Engineer: The target is a LuxR C-terminal-related transcriptional regulator from Sutterella.

Target sequence: MRTEKLLAAIERALTIAQSLTSGEPEQTLDSTPASEDSSADEAARQAALTEAARTAFLSLSDRERQAALLAVSGLTNRQIAERLEIAVRTVEFHRAGSMRKLGCHSAAELKAKLSLVPEAREAFE

Starting nanobody, numbered sequentially: QVQLVETGGGLVQAGGSLRLSCAASGSTSSLFRMGWFRQAPGKEREFVATINVIIERTYYADSVKGRFTISRDNGKNMVYLQMHSLKPEDTAIYYCAARAFSYNVPPGEYDYWGQGTQVTVSS

All structures and binding outcomes here are computed predictions, not measurements.

The first variant changes the binder's CDR3: Y to H at position 103 and P to I at 107. Y103 rests against target R54 and L58, while P107 grazes E122.

Analyst: It ranks about the same, so the start remains the working design. H103 keeps both contacts and hydrogen-bonds to R54, and I107 reaches target P118, E119 and E122, without evident benefit.

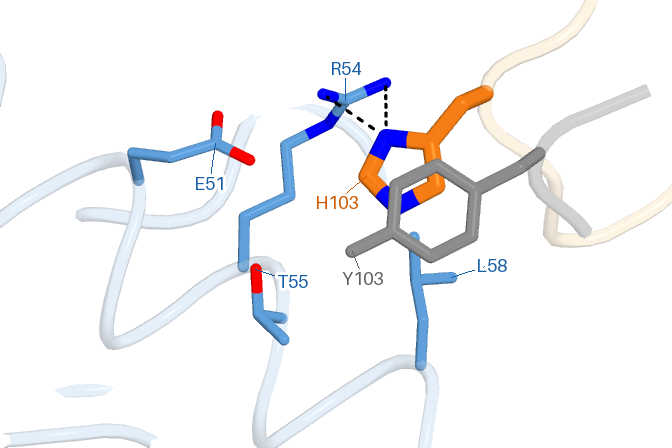
Y to H at position 103 near E51, R54, T55 and L58, with the old side chain gray, the new one orange and target residues blue. Throughout, dashed lines are the polar contacts of just the one model drawn; the text follows the consensus of the predictions, so the two can differ.

Engineer: What about Y to R at position 103, with P to L at 107?

Analyst: Predicted affinity rises, and this becomes the working design. R103 still lies against target R54 and L58, adding a salt bridge to E51 and a hydrogen bond to T55. L107 covers P118 and E119. The charge pairing may outweigh repulsion from R54, though either edit could be responsible.

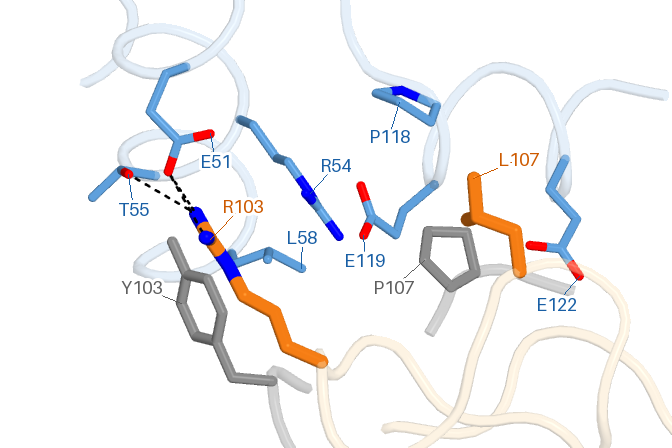
Y to R at position 103 and P to L at 107, with target E51, R54, T55, P118 and E119.

Engineer: Next is S to V at position 30 in CDR1 and I to L at 55 in CDR2. S30 skims target D62, and I55 contacts F124.

Analyst: The ranking holds steady, so neither is kept. V30 remains peripheral, and the similarly hydrophobic L55 still meets F124.

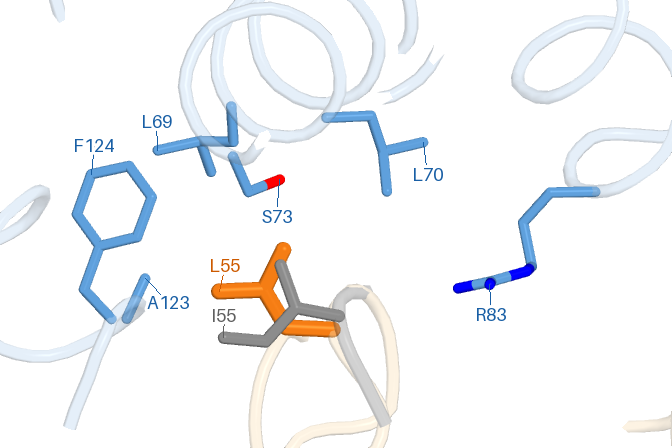
I to L at position 55, near target L69, L70 and F124.

Engineer: And S to H at position 29, with I to K at 54? S29 hydrogen-bonds to target D62 and, through its backbone, Q66. I54 sits against L69 and L70, its backbone bonded to R83.

Analyst: This is a far poorer predicted binder. H29 loses both hydrogen bonds, and K54 leaves the leucines for Q66. Plausibly histidine is too bulky there and lysine's charge suits the hydrophobic patch badly.

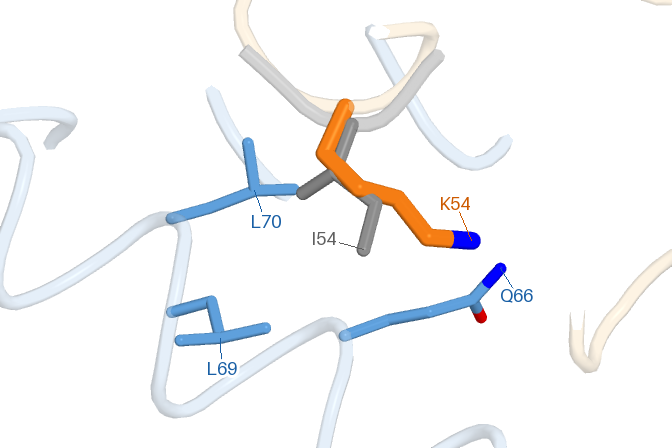
I to K at position 54, beside target Q66, L69 and L70.

Engineer: Take S to D at position 30 and F to Y at 101. In CDR3, F101 nestles among target F57, R65, L69, E119 and A123.

Analyst: It ranks far worse. Y101 keeps those neighbours, but the binder shifts, and R103 loses target T55 and L58. The added hydroxyl may fit poorly, or D30 may be repelled by D62.

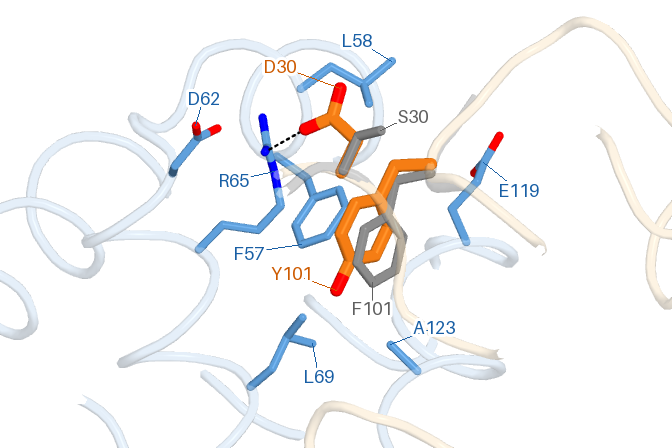
F to Y at position 101 and S to D at 30, with the old binder overlaid on the new pose near target F57, D62, R65 and L69.

Engineer: How about S to Q at position 29, the D62 contact, and R to P at 33? R33, in CDR1, forms a salt bridge with target E122.

Analyst: Predicted affinity falls sharply. No reliable binding arrangement emerges, so the new contacts are unknown. Proline removes the charge and may distort the loop, while glutamine may crowd serine's spot.

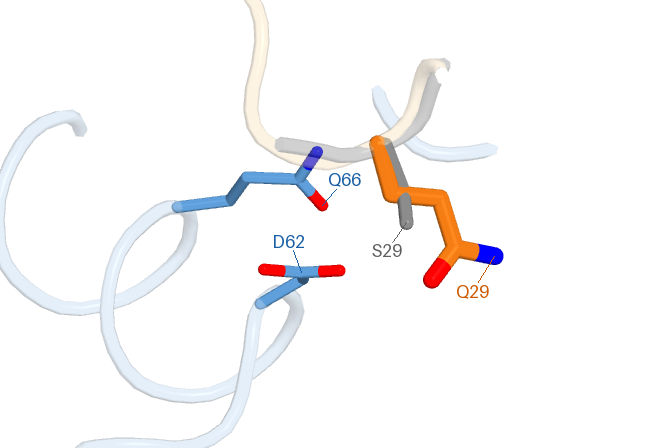
S to Q at position 29, overlaid on the earlier pose near target D62 and Q66.

Engineer: Now R to S at position 33 and R to G at 99 in CDR3. Both arginines pair with target E122.

Analyst: That is expected to reduce affinity. Neither replacement holds a steady contact, the binder moves, and its F32 loses target E122 and A123. E122 probably needs a positive partner.

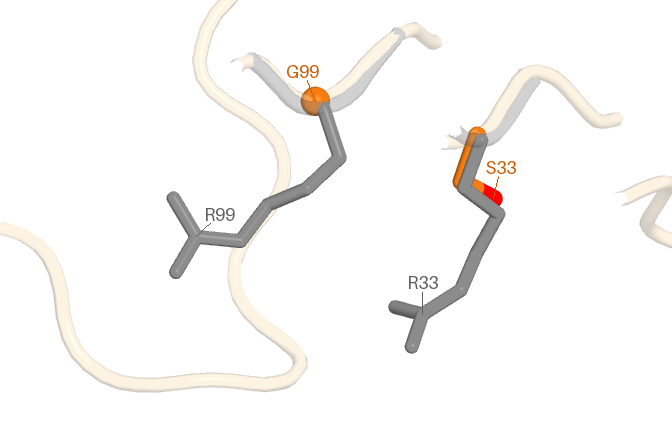
R to S at position 33 and R to G at 99, with the old binder overlaid on the new pose.

Engineer: What of S to T at position 29, facing target D62, and E to L at 56 in CDR2? E56 leans on target R83.

Analyst: Predicted affinity is essentially unchanged, and the working design stands. Despite a shifted pose, T29 preserves both of serine's hydrogen bonds, suggesting that a small hydroxyl side chain is what fits. L56 still touches R83.

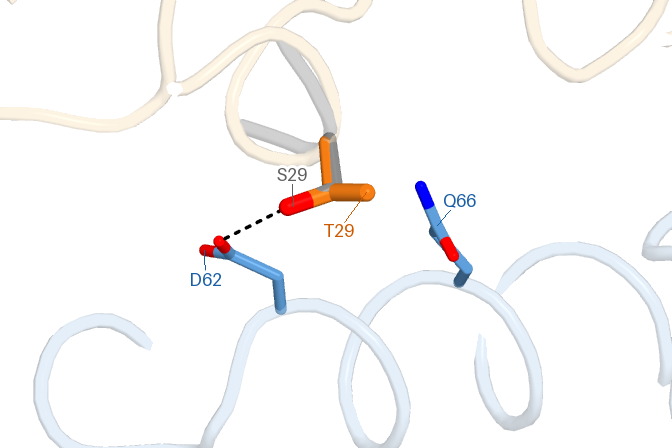
S to T at position 29 near target D62 and Q66, with the old binder overlaid on the new pose.

Engineer: Next, I to L at position 54 and L to S at 107. The old residues cover target L69 and L70, and P118 and E119, respectively.

Analyst: The variant ranks level and is not adopted. L54 retains L69 and trades L70 for Q66, while S107 hydrogen-bonds to E122. Position 107 apparently need not be hydrophobic.

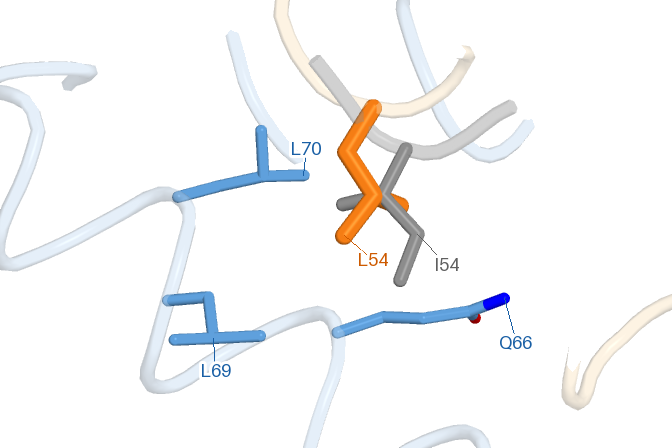
I to L at position 54, with target Q66, L69 and L70.

Engineer: And I to L at position 55, against target F124, with R to K at 103, which pairs with E51?

Analyst: There is no real change, so the working design stays. L55 keeps F124. K103 keeps the salt bridge but loses T55, which suggests that hydrogen bond is dispensable.

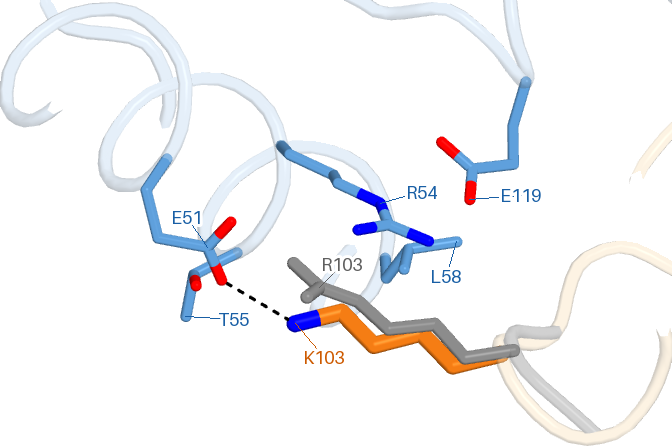
R to K at position 103 near target E51, R54 and T55, with the old binder overlaid on the new pose.

Engineer: Consider N to M at position 52 and I to W at 54. N52, in CDR2, hydrogen-bonds to the backbone of target A123, and I54 covers L69 and L70.

Analyst: It ranks worse. M52 touches E122 without replacing the hydrogen bond. W54 moves to Q66 and L84, perhaps too large to settle on its former patch.

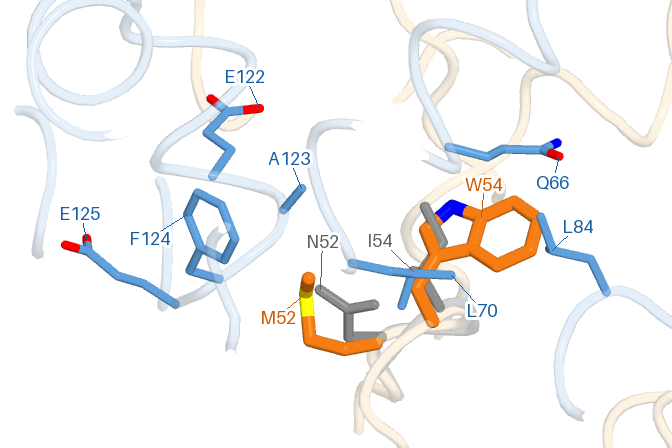
I to W at position 54 and N to M at 52 near target Q66, L84 and E122, with the old binder overlaid on the new pose.

Engineer: What about N to E at position 52, by target A123, and E to Y at 56, by R83?

Analyst: Predicted affinity falls. Y56 stays against R83, but E52 loses the hydrogen bond and only brushes E122 and A123. An acid beside E122 is probably unwelcome.

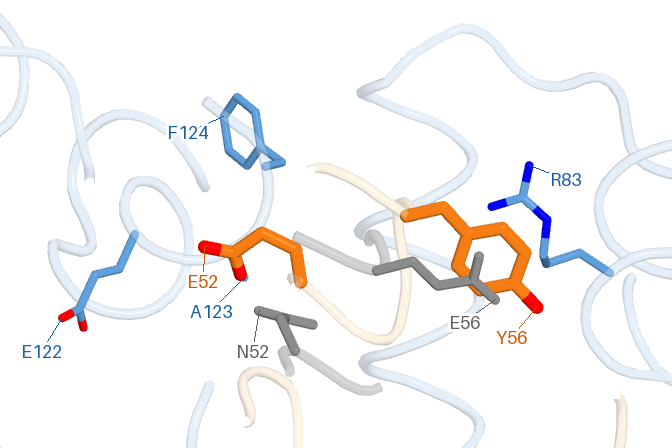
N to E at position 52 and E to Y at 56, with target R83, E122 and A123.

Engineer: Then N to D at position 52, again by target A123, and F to N at 101, the ring between F57 and L69?

Analyst: This is a poorer predicted binder, and it docks differently. D52 scarcely reaches target L7, while N101 meets D62, R63 and Q66. Losing the ring and the A123 hydrogen bond may leave the original pose unanchored.

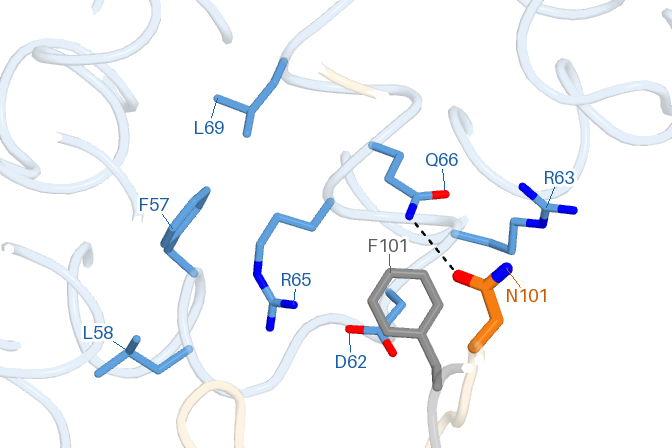
F to N at position 101, with target F57, D62, R63 and Q66.

Engineer: Now R to K at position 33 and G to E at 108 in CDR3. Both old residues engage target E122, R33 by salt bridge and G108 through its backbone.

Analyst: The pair is expected to enhance affinity and becomes the working design. K33 keeps the salt bridge, while E108 grazes target R121. The pose shifts: binder N52 now bonds to E122 instead of A123, I55 gains E122, and F32 leaves both. These exchanges don't clearly explain the gain.

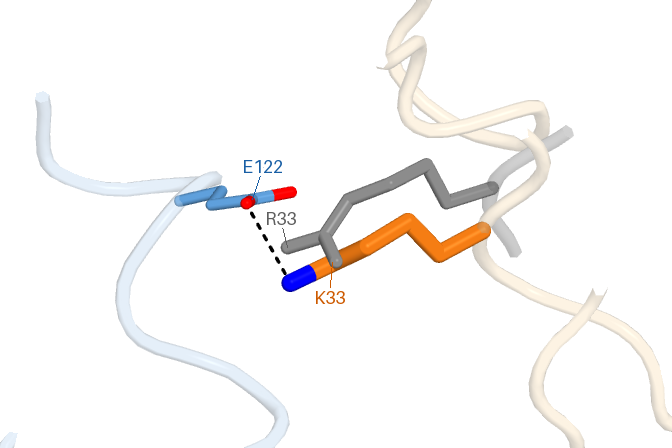
R to K at position 33, with target E122.

Engineer: Next is F to Y at position 32 in CDR1 and E to D at 56. F32 now rests on target E119, and E56 on R83.

Analyst: It ranks better, so both edits carry forward. Y32 stays on E119, and the shorter D56 forms a salt bridge with R83. That pairing might help, but its effect can't be separated from the tyrosine's.

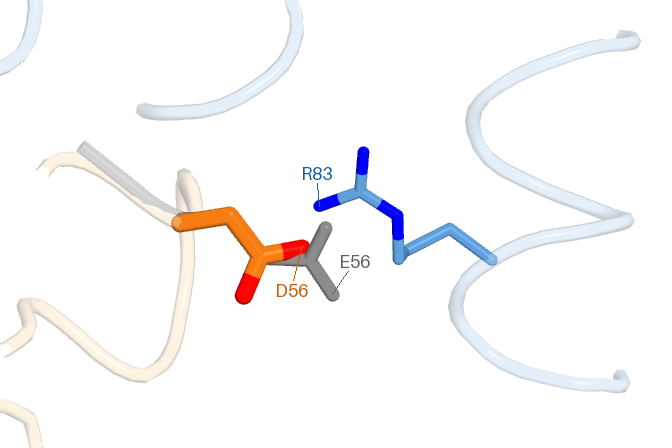
E to D at position 56, with target R83.

Engineer: What about F to I at position 101 and R to Y at 103? F101 contacts target F57, R65, L69 and E119, and R103 bonds with E51 and T55.

Analyst: Predicted affinity drops steeply. I101 loses F57 and L69, Y103 forfeits the salt bridge, and binder S29 loses its bond to Q66. Isoleucine probably cannot fill the space as a flat ring does, and the missing charge may add to the cost.

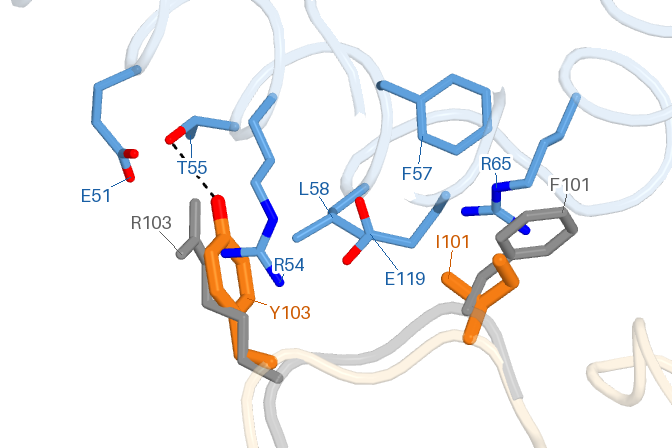
F to I at position 101 and R to Y at 103, with target E51, F57, L58 and R65.

Engineer: And D to G at position 56, with R to K at 57 in CDR2? D56 pairs with target R83, and R57 bonds to the backbones of E122 and E125.

Analyst: It ranks about the same, leaving the working design in place. G56 makes no stable contact, and K57 keeps only the E125 bond. The R83 salt bridge therefore looks inessential.

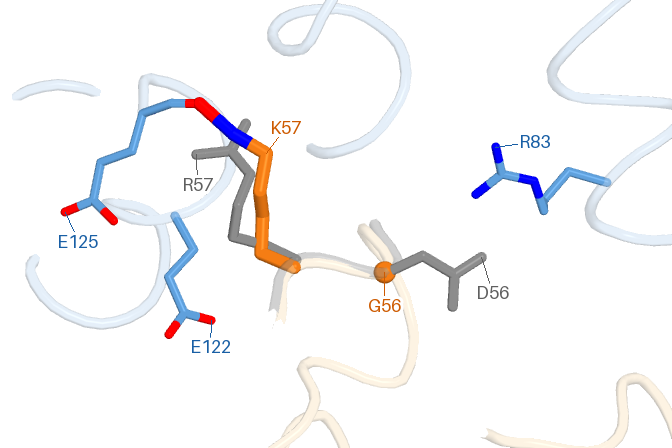
R to K at position 57 and D to G at 56, with target R83, E122 and E125.

Engineer: Take I to W at position 54 and I to Q at 55. I54 touches target Q66, L69 and L70, while I55 now touches L69, E122 and A123.

Analyst: That is a much poorer predicted binder. W54 keeps Q66, and Q55 turns to S73 and F124. Both abandon L69, so lost hydrophobic packing is a likely cause. Binder N52 and D56 also lose their bonds to E122 and R83.

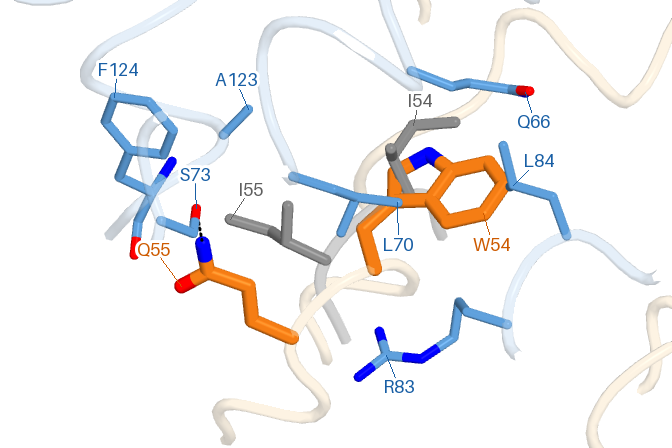
I to W at position 54 and I to Q at 55, with target Q66, L70, S73 and F124.

Engineer: Which design is best overall?

Analyst: The working design with Y32, K33, D56, R103, L107 and E108. It ranks far better than the start, and its interface is confidently predicted.

Final sequence: QVQLVETGGGLVQAGGSLRLSCAASGSTSSLYKMGWFRQAPGKEREFVATINVIIDRTYYADSVKGRFTISRDNGKNMVYLQMHSLKPEDTAIYYCAARAFSRNVPLEEYDYWGQGTQVTVSS

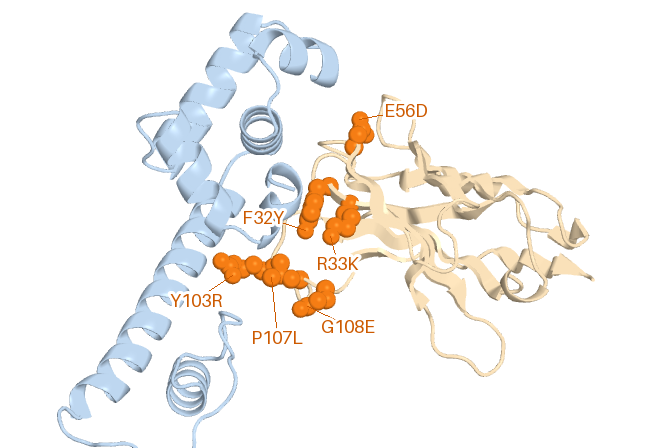
The final complex, with the target pale blue, the binder pale orange and side chains changed from the start as orange spheres.

Engineer: What does this target want from a binder?

Analyst: Edits came in pairs, so individual preferences are inferred. The predictions favor a hydrophobic centre: phenylalanine at binder position 101 against target F57 and L69, and isoleucine or leucine at 54 and 55 around L69 and L70.

Around that, they favor serine or threonine at 29 for target D62, asparagine at 52 and a positive residue at 33 for E122, and arginine or lysine at 103 for E51. Y32 and E108 accompany gains, while positions 56 and 107 look tolerant.

They disfavor larger residues at 29, loss of the charge at 33, acids or methionine at 52, lysine or tryptophan at 54, glutamine at 55, and tyrosine, asparagine or isoleucine at 101.